# Designing an antibody Fv against a phage tail assembly chaperone

Target, a phage tail assembly chaperone from unclassified Roseateles: MNKDQAPPIAFILGAALMNFTWTVNVPVPGQDQYQFAKLPLEFVQVDQAQLDKFRGIGLAEGEALPSDADIVRRVVVGWPDLKNAAGEPVPFSPEALEQLMLAPIVRSAIVATYMAAMSGGAARKNG

Starting Fv: VH: EVQLVESGGGLVQPGGSLRLSCAASGFIFGLSEYHWVRQAPGKGLEWVGALDITGLKGYNSNLKSRFTISRDTSKNTVYLQMNSLRAEDTAVYYCARENQSYGSLSFDYWGQGTLVTVSS VL: DIQMTQSPSSLSASVGDRVTITCRASESVGSFFSWYQQKPGKAPKLLIYNANSLQSGVPSRFSGSGSGTDFTLTISSLQPEDFATYYCKQEYYDPITFGQGTKVEIK

Computed backbone of the complex, before any changes:
């Protein structure tokens, strides 16, 4: 939709959900406290049933709660601007995503941000 | 209309404490990252800290952890608790919004600021 | 911390002049970079985000360029309302840091 001329968007039942970009703040150790690094990621939207399962709702008998890594692999499909320590661009790939997830706290930061974005900004008790 | 309104500034003695408020309106409170930025008289801008949409807090380590950011989502308000205040903390304190959607990471809306003066 | 160094620290110019302000980051910040204008007694106002994108409502005489470590703000034809102090900011890594400011004054 071109925002310059956009009429209201009608909701269409069954239409594919659009990907979105959202920036994750990744805490990194600093002097006496964490510092933040900005990590813009491209996410897919999932339907409400899948969101519920990320929260442990509606799991089949014996079905395990998805790990943070499982959620990241499911919802992260790209990044517009990721660089390595040498300042060189890192193209998105499943292998690069696995490398990203090796960094401390990154998985939980991504999941927290995704769940907050998908809730429309509803209040959470864990902040 | 997007608004950020700071309050709580004033005169305080060295060693004292003060809590600043930033009341937000005109947008979805929980989908924005909030920043405190200060400006000493005649000086440039200094980042104080931030609170993101997940509730994660970051602080300028140069301020020695004397400041704490918090929020009350039921009041659409962000707070800056300042303790053990010193003369060098004298500044106008701004609240700014960083909306993380659409890829914008800039501070697109600022309040008008609230003056904190630390002196005997 | 990422140091942001602006140049010049001040300049004098006339209405209609082309003005260029530079900002250098001590390490790469990619496109996580923005420009702000501040008039005396007022809060800063966003001009340019993502290094080169013009904020809604900002006149087209303002433009930004650069990426990585070297950034430029250009005012193509200075207007009376553009006399102000300009700040660059990196938002790549905490602490968020600003340049020291560039004061643009009437000649």
């Amino acid at each position: 939709m071109n925002k310059d001329q956009a009429p209201p968007i009608a909701f269409i039942l069954g239409a594919a959900l659009m990907n979105f970009t959202w920036t994750v703040n990744v805490p990194v150790p600093g002097q006496d406290q964490y510092q933040f690094a900005k990590l813009p990621l491209e996410f897919v939207q999932v339907d409400q049933a899948q969101l519920d399962k990320f929260r442990g709702i509606g799991l089949a008998e014996g079905e395990a709660l998805p790990s943070d890594a499982d959620i990241v692999r499911r919802v992260v499909v790209g990044w517009p601007d990721l660089k390595n320590a040498a300042g060189e661009p890192v193209p998105f790939s499943p292998e690069a995503l696995e490398q990203l997830m090796l960094a401390p706290i990154v998985r939980s930061a991504i999941v927290a941000t995704y769940m907050a974005a998908m809730s429309g900004g509803a209040a959470r008790k864990n902040g | 209309e997007v608004q950020l309104v700071e309050s709580g500034g004033g005169l305080v003695q060295p060693g004292g404490s003060l809590r600043l408020s930033c009341a937000a309106s005109g947008f979805i409170f929980g989908l924005s990252e909030y920043h405190w930025v200060r400006q000493a008289p005649g000086k440039g801008l200094e980042w104080v800290g931030a609170l993101d949409i997940t509730g994660l807090k970051g602080y300028n380590s140069n301020l020695k952890s004397r400041f704490t950011i918090s929020r009350d989502t039921s009041k659409n308000t962000v707070y800056l608790q300042m303790n053990s205040l010193r003369a060098e903390d004298t500044a106008v304190y701004y609240c700014a919004r960083e909306n993380q959607s659409y890829g914008s990471l800039s501070f697109d809306y600022w309040g008008q600021g609230t003056l904190v003066t630390v002196s005997s | 911390d990422i140091q942001m160094t602006q140049s010049p620290s001040s300049l004098s110019a006339s209405v209609g002049d082309r003005v260029t302000i530079t900002c250098r980051a001590s390490e790469s910040v990619g496109s996580f970079f923005s420009w702000y204008q501040q008039k005396p007694g007022k809060a800063p106002k966003l001009l340019i985000y993502n290094a080169n994108s013009l904020q809604s409502g900002v006149p087209s005489r303002f433009s930004g360029s650069g990426s990585g470590t070297d950034f430029t703000l250009t005012i193509s034809s200075l207007q009376p309302e553009d006399f102000a102090t300009y700040y660059c900011k990196q938002e790549y890594y905490d602490p968020i840091t600003f340049g020291q400011g560039t004061k643009v004054e009437i000649k």

All structures and binding effects were computed predictions, not experimental measurements.

## 1. L:D94->T

L:D94->T, in CDR-L3, was predicted to bind far more tightly than the starting design and became the baseline. (H: and L: mark the binder's heavy and light chains, target residues have no prefix, and each chain is numbered sequentially.)

The starting Fv could not be placed reliably on the target. L:T94 hydrogen-bonded to Q35 and the F36 backbone, paired its own backbone with F36 and rested against that residue. A small, neutral hydroxyl side chain probably suited this strand edge better than a carboxylate.

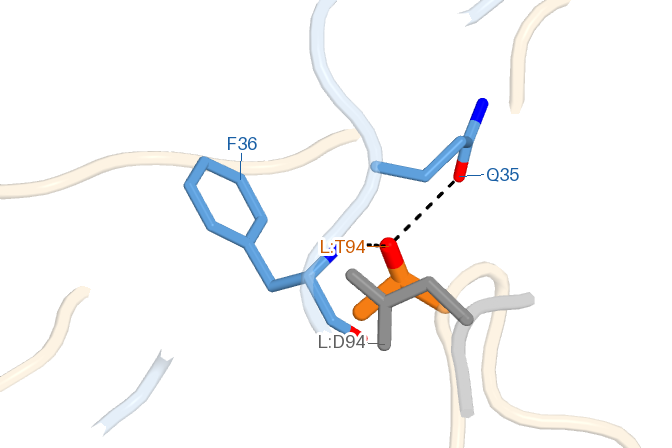
L:D94->T beside Q35 and F36, with the old side chain gray, the new one orange and target residues blue. Here and below, any dashes link polar atoms that lie close in one sampled model; only those that persist from model to model count as bonds in the text.

## 2. H:L31->Y, H:L105->N and L:E91->A

Carrying H:L31->Y, H:L105->N and L:E91->A, the binder was expected to attach less firmly, so the baseline stayed. In CDR-H1, H:Y31 kept the leucine's contacts with W22 and G120 and added A117 and G121. H:N105 gained a hydrogen bond to T23, while L:A91, like the glutamate, only grazed K38. Elsewhere, L:Y92 lost its packing against A37. No single substitution could be blamed.

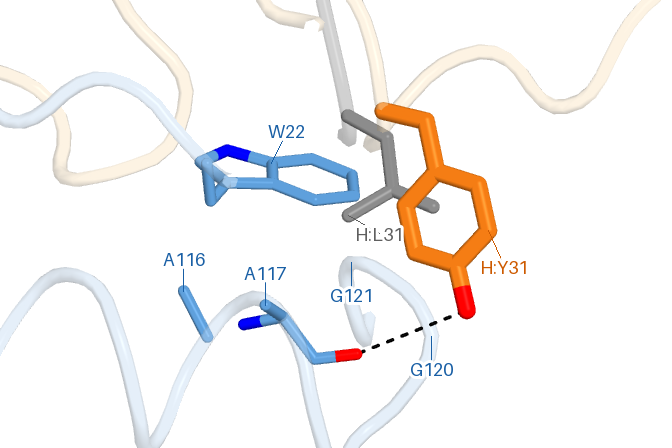
H:L31->Y with W22, A117, G120 and G121.

## 3. H:L105->I

H:L105->I, in CDR-H3, was a predicted improvement and was kept. Leucine had packed against T23, whereas isoleucine only brushed T23 and K38. These contacts did not explain the gain.

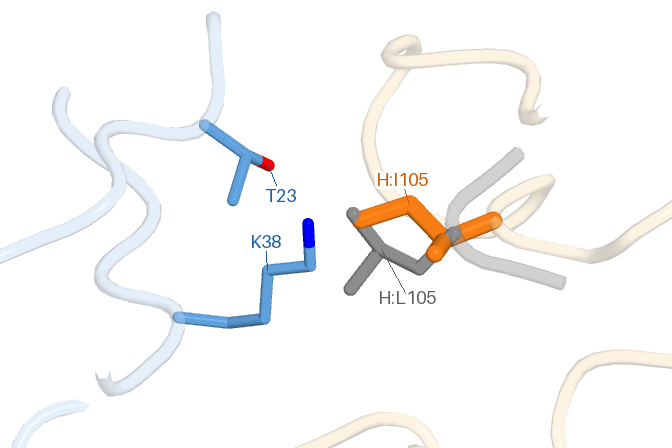
H:L105->I near T23 and K38.

## 4. H:L51->F and L:Y92->E

With H:L51->F and L:Y92->E, the modelled interaction was far weaker than the baseline's, and both were dropped. H:F51 skimmed N126, where leucine had made no steady contact. L:E92 kept the backbone hydrogen bond with K38 but lost the tyrosine's packing against A37. Nearby, L:Y93 came off Q35 and F36, and L:T94 bonded to Q35 through its backbone instead of its side chain. Removing the ring may have loosened CDR-L3, though neither substitution was tried alone.

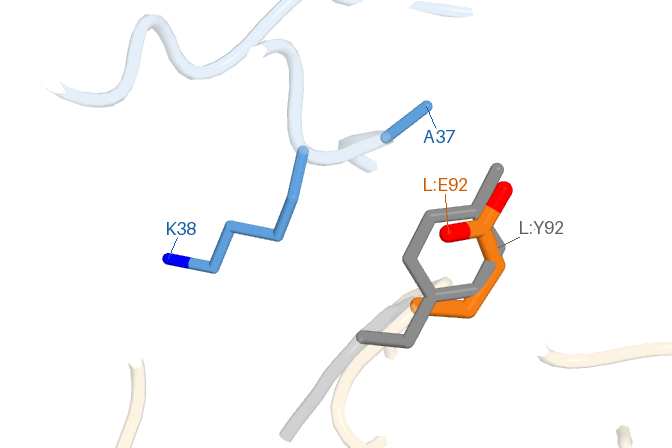
L:Y92->E beside A37 and K38.

## 5. L:S53->N

According to the model, L:S53->N likely had little effect on binding, and it was not kept. Neither side chain at this CDR-L2 position made lasting contact with the target.

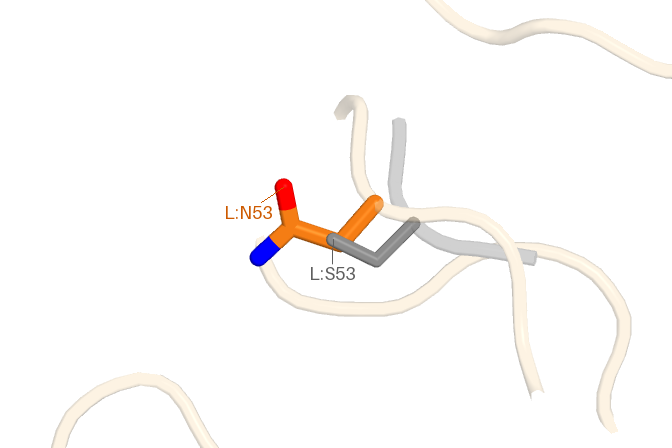
L:S53->N, with no target residue close enough to draw.

## 6. H:E98->Q

H:E98->Q left predicted binding about on par with the baseline, which was retained. The CDR-H3 glutamate had formed a salt bridge with K38, which the neutral glutamine scarcely reached. That bridge appeared dispensable, perhaps because H:E33 also paired with K38.

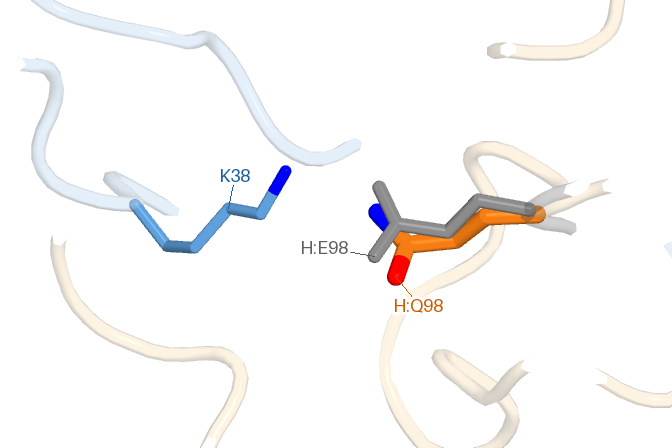
H:E98->Q next to K38.

## 7. H:I28->T, H:G30->S and H:Q100->G

Carrying H:I28->T, H:G30->S and H:Q100->G, the binder was predicted to hold less firmly, and the design was set aside. H:T28, like the isoleucine, only grazed G120, while H:S30 gained a hydrogen bond to the G120 backbone and packed against G121. Glycine at H:100 gave up the glutamine's packing against W22, and L:T94 lost its bond to Q35. These losses may have outweighed the gains in CDR-H1.

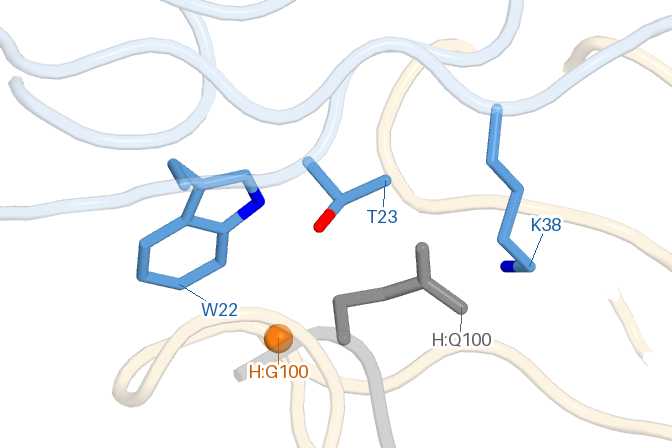
H:Q100->G with W22, T23 and K38.

## 8. L:T94->F

L:T94->F was a computed setback, so threonine stayed. Phenylalanine preserved the backbone pairing with F36 but had no hydroxyl to bond with Q35 or the F36 backbone. It no longer lay against F36, and L:Y93 lost its packing with Q35 and F36. Together with design 1, this suggested that the site favored a small hydrogen-bond donor.

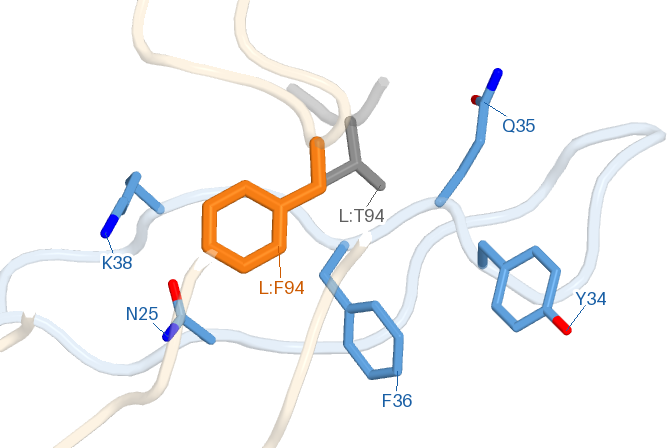
L:T94->F among N25, Y34, Q35, F36 and K38.

## 9. L:F32->W

With L:F32->W, in CDR-L1, the predicted interaction was weaker than the baseline's, and phenylalanine was retained. Both rings lay against K38 and P40. However, L:Y92 lost contact with A37, and the hydrogen bond to Q35 passed from L:T94 to L:Y93. The larger ring may have nudged CDR-L3 out of place.

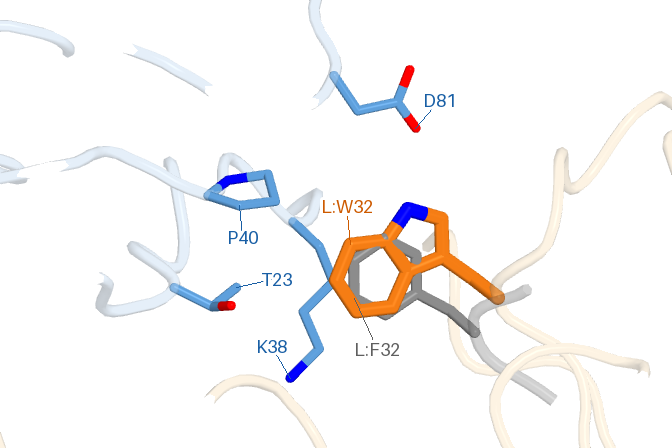
L:F32->W with T23, K38, P40 and D81.

## 10. H:I53->F

The model indicated that H:I53->F likely made little difference to binding, and the baseline stood. This CDR-H2 residue still touched W22 and A116 and now reached T113 and A117 on the target helix. Meanwhile H:L31 lost contact with W22, possibly offsetting the wider packing.

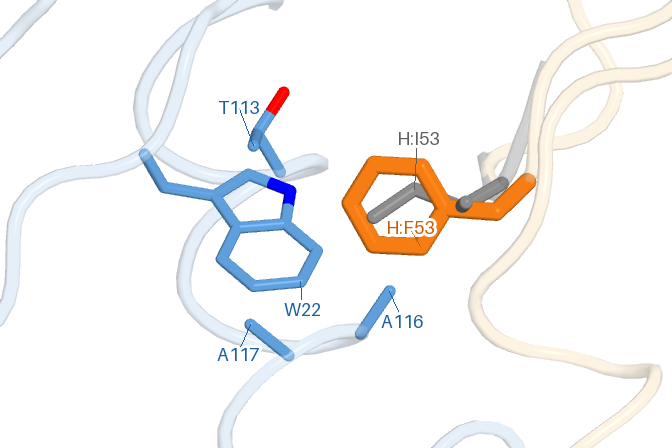
H:I53->F with W22, T113, A116 and A117.

## 11. H:L56->I

H:L56->I was computed to bind about as tightly as the baseline and was not adopted. Both isomers rested against F36 from CDR-H2, suggesting that either aliphatic shape sufficed.

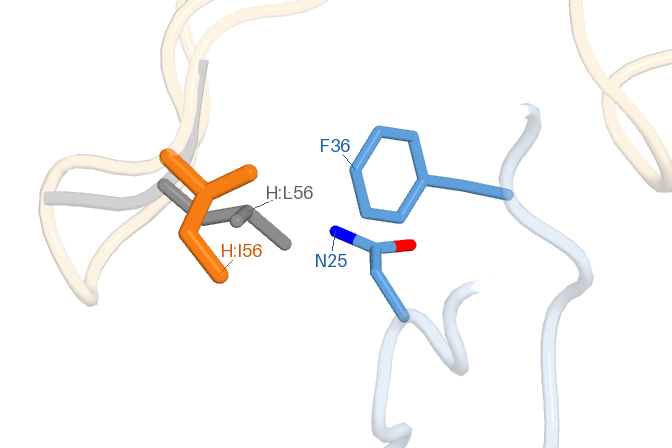
H:L56->I near N25 and F36.

## 12. H:Q100->N, H:Y102->G and H:G103->F

Carrying H:Q100->N, H:Y102->G and H:G103->F, the binder was expected to attach more firmly and became the baseline. H:N100 stayed against W22 and added backbone pairing with T23. H:Y102 had covered T21, P40 and P80, whereas glycine hydrogen-bonded through its backbone to T21 and T23. H:F103 took over P40 and P80 from a position that had lacked steady contact. H:S104 also bonded to T23, although L:Y93 came off F36.

Moving the ring along by one residue plausibly let CDR-H3 pair with the target strand while still covering the prolines. The credit belonged to the combination.

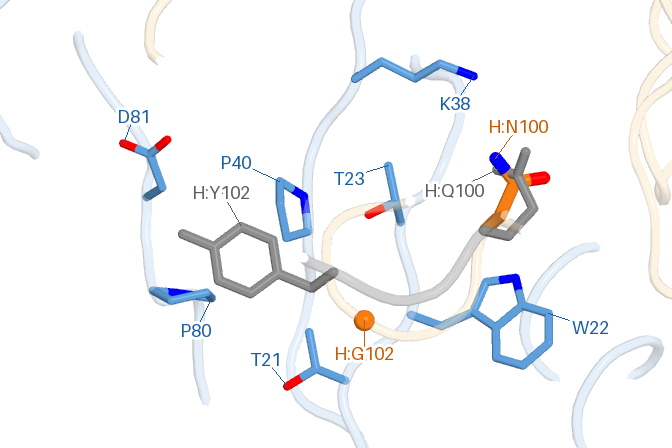
H:Y102->G and H:Q100->N with T21, W22, T23, P40 and P80.

## 13. H:S101->A and L:E91->Y

H:S101->A with L:E91->Y was a predicted improvement, and both were carried forward. Alanine lay against W22 as serine had, and tyrosine, like glutamate, only brushed K38. The framework residue H:S61 gained a hydrogen bond to D32. The unchanged local contacts did not show which substitution mattered.

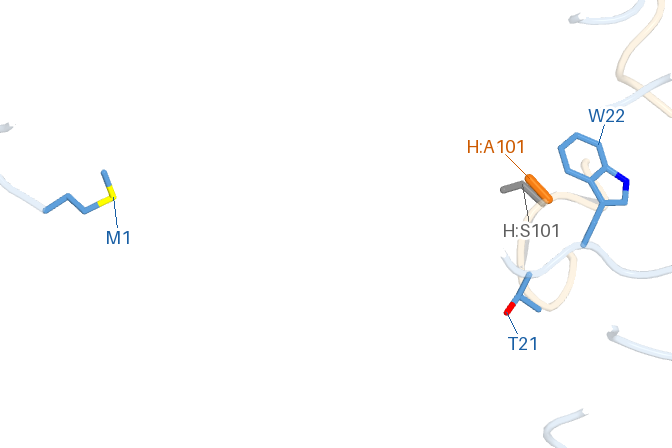
H:S101->A near M1, T21 and W22.

## 14. H:E33->I

With H:E33->I, the modelled interaction was far weaker than the baseline's, and glutamate was kept. This CDR-H1 residue had hydrogen-bonded to N25 and formed a salt bridge with K38. Isoleucine's side chain could do neither, and the Fv no longer had a reliable placement, suggesting that H:E33 was a polar anchor.

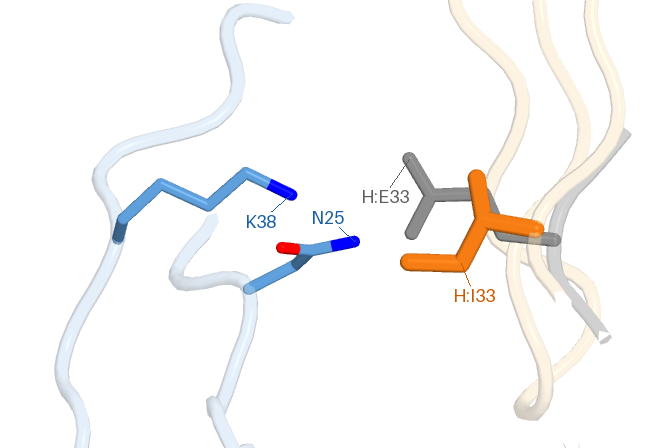
H:E33->I beside N25 and K38.

## 15. H:S104->M

According to the model, H:S104->M likely diminished binding, and it was discarded. In this baseline, serine had only grazed T23. Methionine pressed against T23 and K38, but the Fv shifted, losing the salt bridge from H:E33 to K38 and rearranging the CDR-H2 contacts along the helix. The longer side chain probably crowded the lysine.

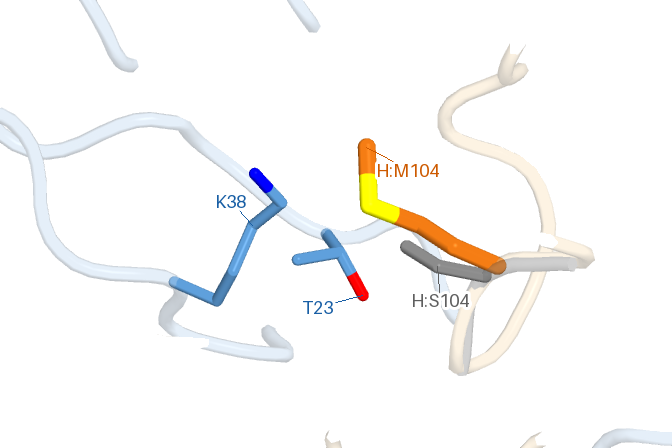
H:S104->M beside T23 and K38.

## What the predictions favored

Design 13 was the best overall, with far better predicted binding than the start. It carried L:D94->T, H:L105->I, H:Q100->N, H:Y102->G, H:G103->F, H:S101->A and L:E91->Y.

Final Fv: VH: EVQLVESGGGLVQPGGSLRLSCAASGFIFGLSEYHWVRQAPGKGLEWVGALDITGLKGYNSNLKSRFTISRDTSKNTVYLQMNSLRAEDTAVYYCARENNAGFSISFDYWGQGTLVTVSS VL: DIQMTQSPSSLSASVGDRVTITCRASESVGSFFSWYQQKPGKAPKLLIYNANSLQSGVPSRFSGSGSGTDFTLTISSLQPEDFATYYCKQYYYTPITFGQGTKVEIK

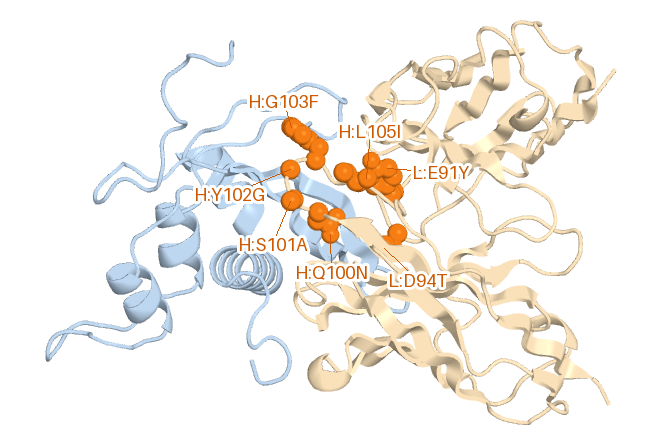
The final complex, with the target pale blue, the binder pale orange and side chains that differ from the start as orange spheres.

The predictions favored backbone pairing with the target's strands: CDR-L3 along F36 and K38, and CDR-H3 along T21 and T23. The clearest side-chain preferences were a small hydroxyl residue at L:94, for Q35 and F36, and an acid at H:33, for N25 and K38.

Aromatic rings at L:32, L:92, L:93 and H:103 covered A37, K38, P40 and P80. Glycine at H:102 was favored as part of the rearranged loop, and isoleucine was preferred to leucine at H:105. Hydrophobic residues at H:31, H:53 and H:56 met W22 or F36. H:53 and H:56 tolerated the other nonpolar shapes tried, and H:98 tolerated losing its charge.

The predictions argued against a hydrophobic replacement at H:33, an acid or a ring at L:94, and extra bulk at L:32 or H:104. Less certainly, since they came with other substitutions, an acid at L:92 and glycine at H:100 were also disfavored.